# Nanobody variants against an excisionase-family protein

The target is a DNA binding domain-containing protein of the excisionase family, from Bacillota.

Target sequence: MSTTLSSKDAYSLMLKDYPDVMNIDQMCEILGVSTKTGYKLLKNGDVTYIKIGRTYRIPKAHIISYLRVGNEQPSI

Starting nanobody (the binder), numbered sequentially along the chain: QVQLVESVGGLVQPGDSLRLSCAASGPVPSDFPAAWFRQVPGKEREFVSHITWRGRTNYADSVEGRFTISRDSAKRTVYLQMNTLAPEDTAAYYCAALNPLREAGDRPRFQLSWGQGTLVTVSS

Here is the predicted structure of the unmutated complex.
Amino acid sequence: MSTTLSSKDAYSLMLKDYPDVMNIDQMCEILGVSTKTGYKLLKNGDVTYIKIGRTYRIPKAHIISYLRVGNEQPSI
Amino acid sequence: QVQLVESVGGLVQPGDSLRLSCAASGPVPSDFPAAWFRQVPGKEREFVSHITWRGRTNYADSVEGRFTISRDSAKRTVYLQMNTLAPEDTAAYYCAALNPLREAGDRPRFQLSWGQGTLVTVSS
């Protein structure tokens, strides 16, 4: 039986060449959302970040964690 | 519900080229983020390529320079152009799409949807 790649492992592989810390435009590009939606995600705490001055610093691991929330299979 | 339909693969000889397509239906944006993975029976599914919403691409080291991922947004279709194929490229190829589960609102969610897989065989 072939091993099935979990969706959470897939996200890590898809983003392996991205920097460990990204800006909001990079996050929005990965998620496929507008910048307005991106700021909302940060403001609401959906993706945690570090702000240094006016710069948003968003760890790749936090983006992957957010993506994994949607991967869980719902109850049958 | 998002459905991904991959093109028919094929049997080719070393050095040949083949183009795979993956058409999405259902509630996905025209520029959905997408990826290709492949799996040799008995092995783990491995990453091949990824294309972002804005068209940024990346590739596994084993295929970089030979494979190209691209998209036709009007058709909601993603392609994998495979050049200079070798026997080690023999695998079932799967497309994956990042689809939104919930539009806007305070907590949008995403799910990675998978195609059915298509077999590419490069003779040895």
């Amino acid at each position: 039986m072939s091993t099935t790649l979990s969706s959470k492992d897939a996200y890590s592989l898809m983003l392996k060449d991205y920097p460990d810390v990204m800006n909001i435009d990079q996050m929005c590009e990965i998620l496929g959302v507008s910048t307005k939606t991106g700021y909302k995600l940060l403001k609401n705490g959906d993706v945690t970040y570090i702000k240094i001055g006016r710069t948003y610093r968003i760890p790749k691991a936090h983006i992957i964690s957010y993506l994994r929330v949607g991967n869980e299979q719902p109850s049958i | 519900q998002v459905q991904l339909v991959e093109s028919v693969g094929g049997l080719v000889q070393p050095g040949d080229s083949l183009r795979l397509s993956c058409a999405a239906s259902g509630p996905v944006p025209s520029d959905f983020p997408a990826a290709w993975f492949r799996q040799v029976p008995g092995k783990e599914r491995e990453f091949v390529s990824h294309i972002t919403w804005r068209g940024r691409t990346n590739y596994a080291d084993s295929v970089e320079g030979r494979f190209t991922i691209s998209r036709d947004s009007a058709k909601r279709t993603v392609y994998l152009q495979m050049n200079t194929l070798a026997p080690e490229d023999t695998a079932a190829y799967y497309c994956a799409a990042l689809n939104p589960l919930r539009e806007a609102g305070d907590r949008p969610r995403f799910q990675l949807s998978w195609g059915q897989g298509t077999l590419v065989t490069v003779s040895s």

All structures and binding effects described here, however plausible, are computed rather than measured.

## 1. Position 52

The first candidate has serine in place of Thr52, a binder CDR2 residue that hydrogen-bonds to and lies against target Glu29. Predicted binding is on par with that of the starting design, which remains the reference. Serine keeps both interactions, so the threonine methyl group appears dispensable.

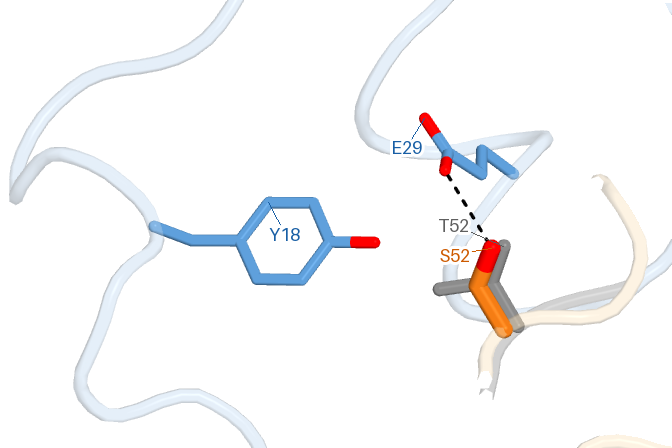
Serine in place of Thr52 near target Tyr18 and Glu29, with the old side chain gray, the new one orange and target residues blue. Throughout, dashed lines are the polar contacts of just the one model drawn; a bond that most other predictions lack is treated as absent in the text.

## 2. Position 108

Tyrosine goes in place of Pro108, which in CDR3 rests on target Leu41 and forms a backbone hydrogen bond to target Tyr66. The change has a neutral influence on modelled binding and is not kept. Tyrosine preserves the bond but trades Leu41 for target Thr37, apparently an even exchange.

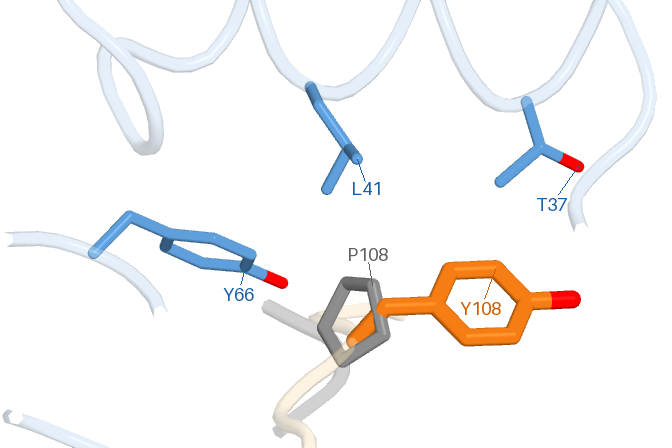
Tyrosine in place of Pro108, with target Thr37, Leu41 and Tyr66.

## 3. Positions 54 and 58

This candidate has leucine in place of Arg54 and serine in place of Asn58. In CDR2, the arginine lies against target Glu29 and the asparagine hydrogen-bonds to the backbone of target Met14. Predicted recognition is about equal to that of the reference, which stands. Leucine still meets Glu29, while serine loses the bond and only grazes target Met14 and Asp17. Neither the charge nor the bond seems essential.

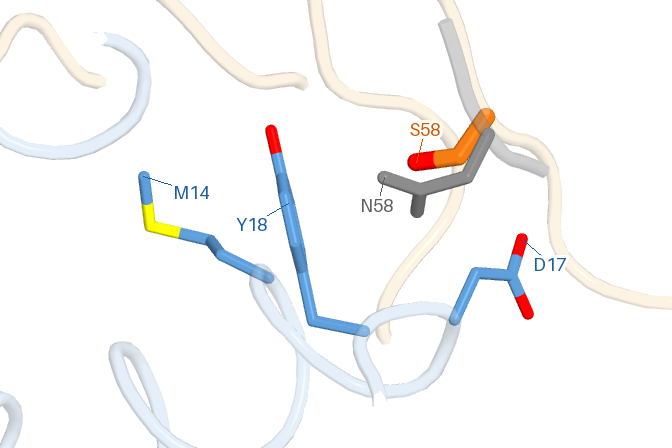
Serine in place of Asn58, with target Met14, Asp17 and Tyr18.

## 4. Position 108

Here isoleucine stands in place of Pro108, the neighbor of target Leu41 and Tyr66. The result is a predicted improvement in binding, and this candidate becomes the reference. Isoleucine keeps the backbone bond to Tyr66 but adds no steady contact, so the contacts do not explain the gain. A branched aliphatic side chain may suit this nonpolar spot better than either ring.

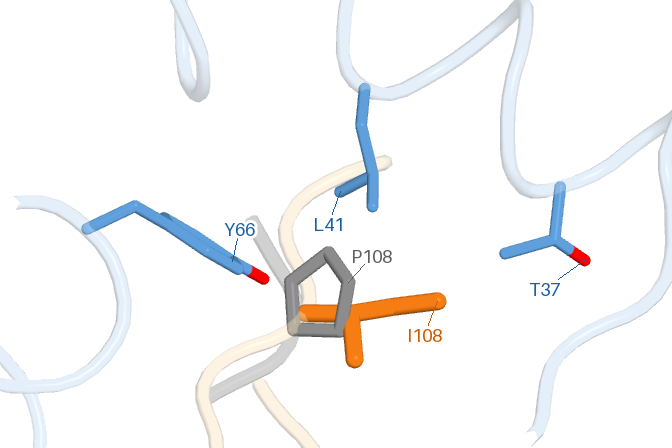
Isoleucine in place of Pro108, with target Thr37, Leu41 and Tyr66.

## 5. Position 106

Asparagine goes in place of Asp106, a CDR3 residue that forms a salt bridge with target Lys40 in the starting design but only brushes it in the reference. Computed engagement of the target is essentially unchanged, and the reference stays. Asparagine makes no steady contact, and the lost charge was probably contributing little.

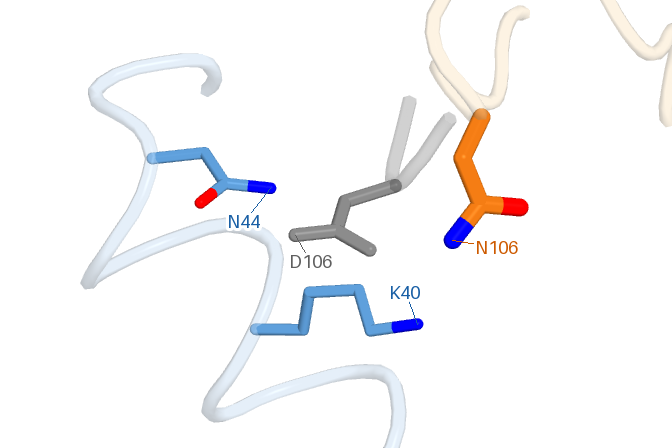
Asparagine in place of Asp106, with target Lys40 and Asn44.

## 6. Positions 58 and 100

The changes are serine in place of Asn58, now only loosely touching target Met14, Lys16 and Asp17, and methionine in place of Pro100, a CDR3 residue with no steady target contact. Predicted binding is higher, and both changes enter the reference.

Serine grazes target Met14 and Asp17, and methionine grazes target Val33. Binder Arg109 gains contact with target Gly70, while binder Trp114 loses a hydrogen bond to target Ser7. These small shifts offer no clear explanation, and neither change is tested alone.

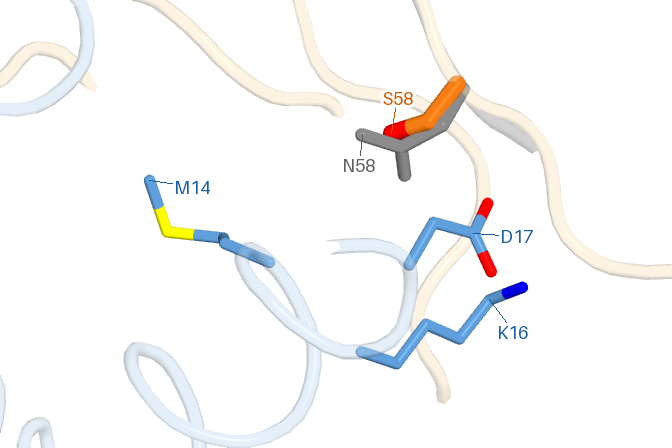
Serine in place of Asn58, with target Met14, Lys16 and Asp17.

## 7. Positions 52 and 53

This candidate has serine in place of both Thr52, the partner of target Glu29, and Trp53, which covers target Gly32 and Val33. Binding is predicted to be better than that of the reference, and both serines are carried forward.

Ser52 keeps its interactions with Glu29, and Ser53 adds a hydrogen bond to that residue's backbone. Binder Pro33 now meets target Gly32, binder Ser58 settles against target Asp17, and binder Arg56 leaves Glu29 to bond with the Asp17 backbone. Removing the bulky indole may let CDR2 sit closer. Ser52 alone was neutral earlier, which points toward position 53, although that change is not isolated.

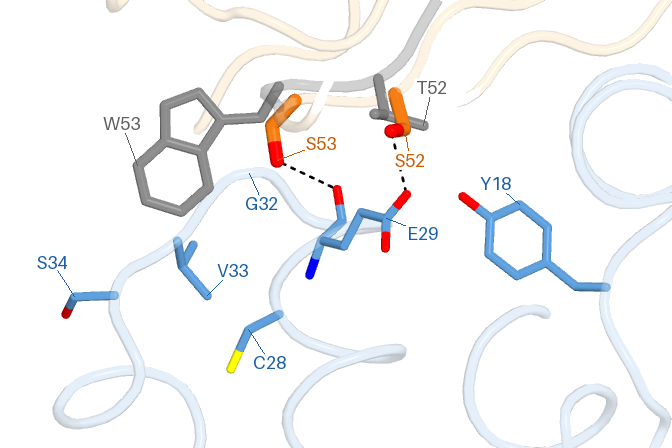
Serines in place of Thr52 and Trp53, with target residues including Glu29, Gly32 and Val33.

## 8. Positions 111 and 112

Threonine goes in place of Gln111 and lysine in place of Leu112, both in CDR3. The glutamine lightly touches target Tyr11, Gly70, Asn71 and Gln73, and the leucine sits against target Tyr11 and Met14. The pair strongly disfavors binding in the prediction and is discarded.

Thr111 grazes target Asn71, and Lys112 forms a backbone bond to it but leaves Tyr11 and Met14. Binder His50 loses its hydrogen bond to the Met14 backbone, and binder Arg109 loses its salt bridge with target Asp46. A charge on a hydrophobic patch is a likely cause, though the threonine may contribute.

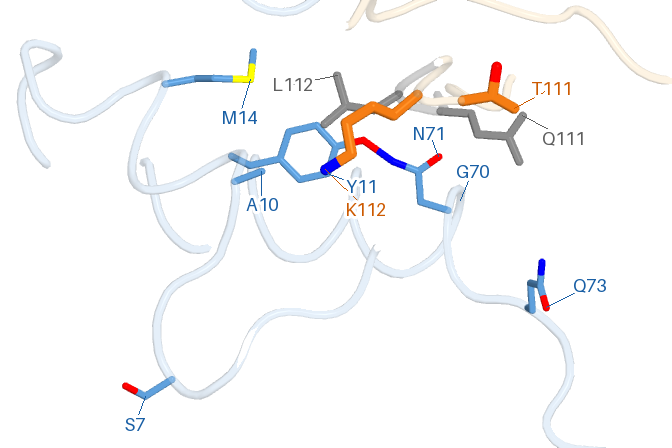
Threonine in place of Gln111 and lysine in place of Leu112, with target residues including Tyr11, Met14 and Asn71.

## 9. Position 111

Tyrosine stands in place of Gln111, which skims target Tyr11, Gly70, Asn71 and Gln73. Modelled recognition matches that of the reference, which is retained. The ring reaches target Pro74, but this contact near the chain's end is probably too peripheral to matter.

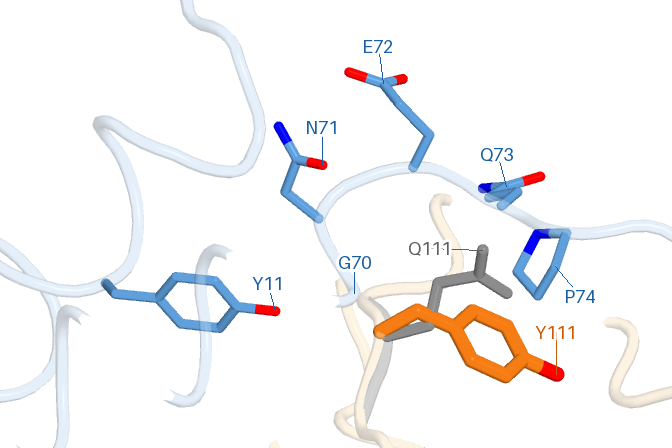
Tyrosine in place of Gln111, with target residues including Tyr11, Gln73 and Pro74.

## 10. Positions 53 and 110

The changes are arginine in place of Ser53, which bonds to the backbone of target Glu29, and methionine in place of Phe110, which in CDR3 nestles among target Leu31, Val33, Tyr66 and Leu67. A large decline in predicted binding follows, and neither is kept.

Arginine lies on target Gly32 and bonds to the Val33 backbone instead, while methionine loses Leu67. Despite new polar contacts elsewhere, binder His50 loses its bond to target Met14 and binder Leu98 leaves target Tyr11. Poorer filling of the hydrophobic site, renewed bulk at position 53, or both could be responsible.

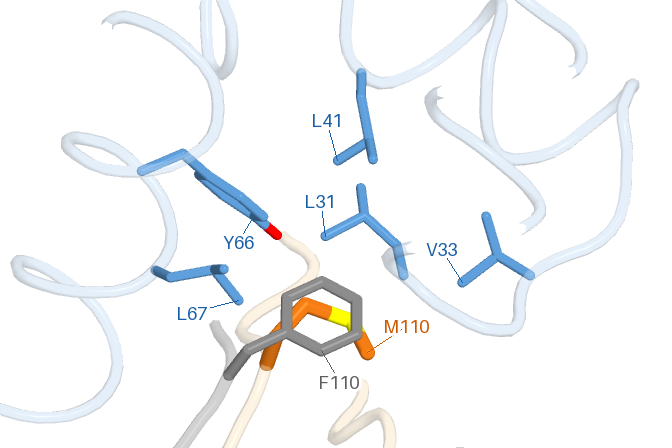
Methionine in place of Phe110, with target residues including Leu31, Val33, Tyr66 and Leu67.

## 11. Positions 98 and 101

This candidate has isoleucine in place of Leu98, which contacts target Tyr11, Leu31 and Leu67, and tyrosine in place of Leu101, which has no steady partner. The two CDR3 changes leave computed engagement about the same, so the reference holds. Isoleucine shifts to target Tyr11 and Met14, and tyrosine brushes target Gly70 and Asn71. An aliphatic residue of the same size seems acceptable at position 98.

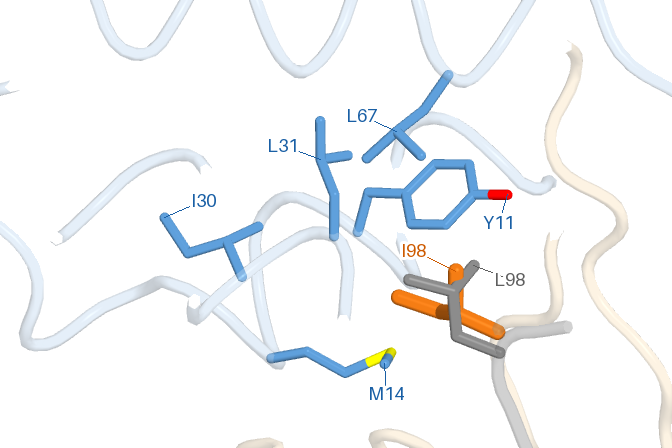
Isoleucine in place of Leu98, with target residues including Tyr11, Met14, Leu31 and Leu67.

## 12. Position 106

Glycine goes in place of Asp106, which is in marginal contact with target Lys40. Predicted binding is steady, and the change is not adopted. Glycine makes no lasting contact, again suggesting that this side chain matters little.

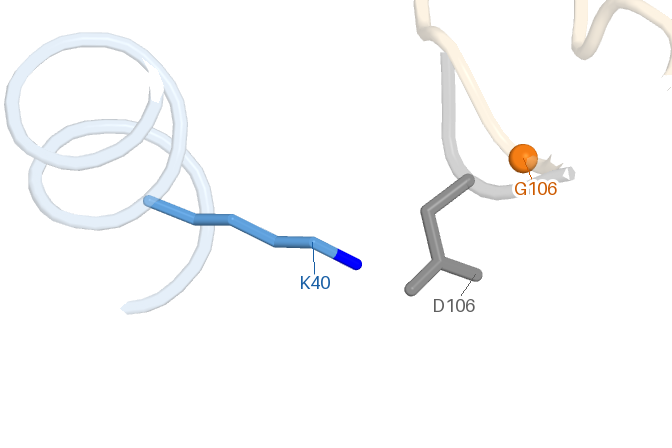
Glycine in place of Asp106, with target Lys40.

## 13. Position 98

Phenylalanine stands in place of Leu98, beside target Tyr11, Leu31 and Leu67. Binding is predicted to be far worse than that of the reference, which stays. The ring keeps Tyr11 and Leu67 but loses Leu31, and binder Arg109 loses its salt bridge with target Asp46. Because the isoleucine candidate also gives up Leu31 without harm, excess bulk is the likelier cause.

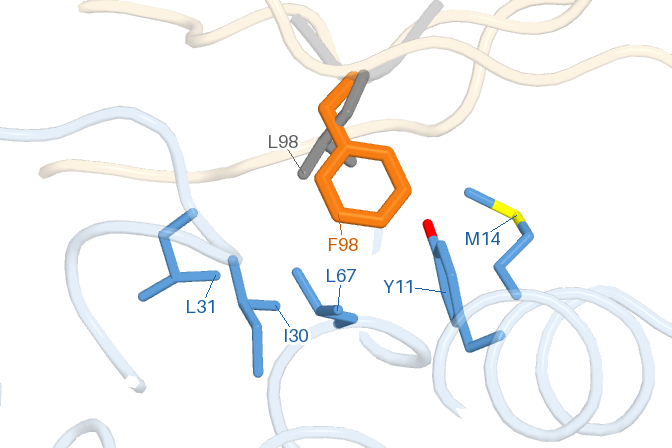
Phenylalanine in place of Leu98, with target residues including Tyr11, Leu31 and Leu67.

## 14. Position 101

Glutamate goes in place of Leu101, which does not steadily touch the target. The change is neutral for modelled binding and is left out. Glutamate also finds no partner, so the position probably faces solvent, where charge is easily accommodated.

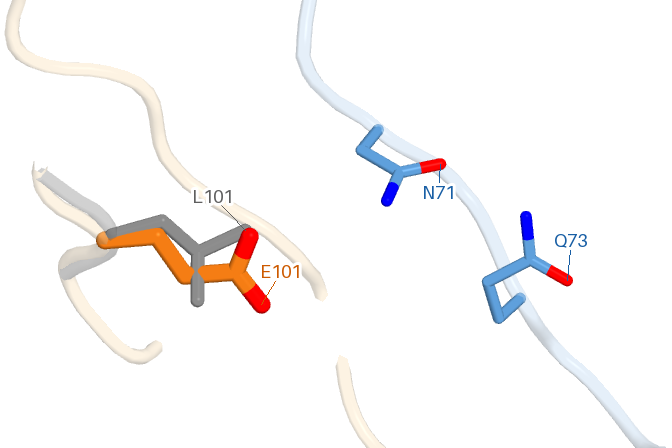
Glutamate in place of Leu101, with target Asn71 and Gln73.

## 15. Position 98

Here lysine stands in place of Leu98, against target Tyr11, Leu31 and Leu67. Predicted recognition is much poorer than in the reference, and the change is dropped. Lysine keeps these neighbors and adds a hydrogen bond to the backbone of target Ile30, while binder His50 loses its bond to target Met14. The new bond probably cannot repay the cost of burying a charge among nonpolar residues.

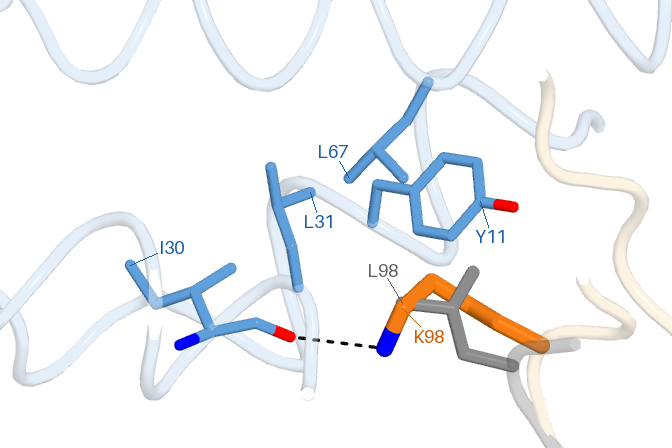
Lysine in place of Leu98, with target Tyr11, Ile30, Leu31 and Leu67.

## 16. Positions 106 and 111

The changes are glycine in place of Asp106, loosely beside target Lys40, and arginine in place of Gln111, loosely beside target Tyr11, Gly70, Asn71 and Gln73. They bring no appreciable shift in predicted binding, and the reference stands. Glycine has no steady contact, and arginine bonds to the Gly70 backbone, perhaps in too exposed a spot to add much.

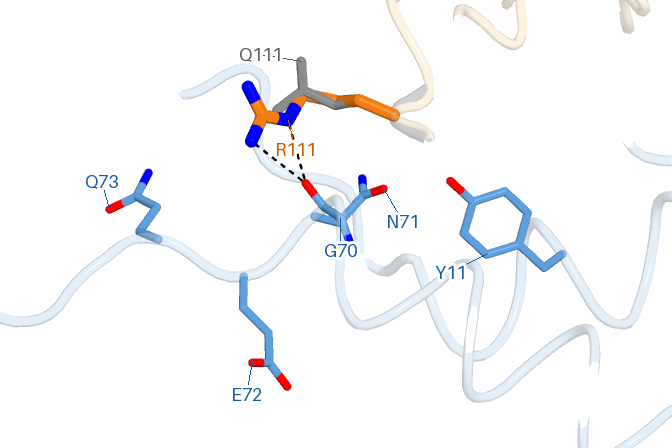
Arginine in place of Gln111, with target residues including Tyr11, Gly70 and Asn71.

## What the predictions favor

The best design is candidate 7, which carries Ser52, Ser53, Ser58, Met100 and Ile108. Its modelled interface is confident, and its predicted binding is far better than that of the starting design.

Final sequence: QVQLVESVGGLVQPGDSLRLSCAASGPVPSDFPAAWFRQVPGKEREFVSHISSRGRTSYADSVEGRFTISRDSAKRTVYLQMNTLAPEDTAAYYCAALNMLREAGDRIRFQLSWGQGTLVTVSS

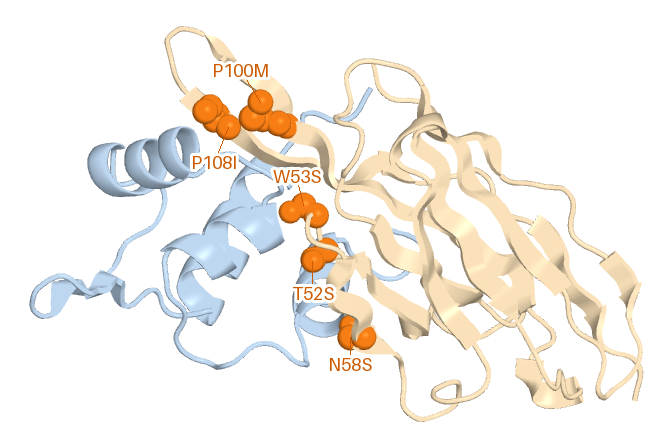
The final complex, with the target pale blue, the binder pale orange and side chains that differ from the start as orange spheres.

The predictions favor hydrophobic coverage of target Tyr11, Met14, Leu31, Val33, Tyr66 and Leu67. On the binder, this means a leucine-sized aliphatic residue at 98 and probably phenylalanine at 110 and leucine at 112, with framework Phe37 and Phe47 against target Met14. Isoleucine is preferred at 108, where it meets target Leu41 in the final model.

Near target Glu29, small hydroxyl-bearing side chains at binder positions 52 and 53 are favored. The bond from binder His50 to the target Met14 backbone and the salt bridge from binder Arg109 to target Asp46 appear worth preserving, since every large decline loses at least one. Binder positions 101, 106 and 111 tolerate varied side chains with no predicted gain.

The changes to avoid are an aromatic ring or a charge at 98 and, less certainly because they were tested only in pairs, lysine at 112, methionine at 110 and arginine at 53.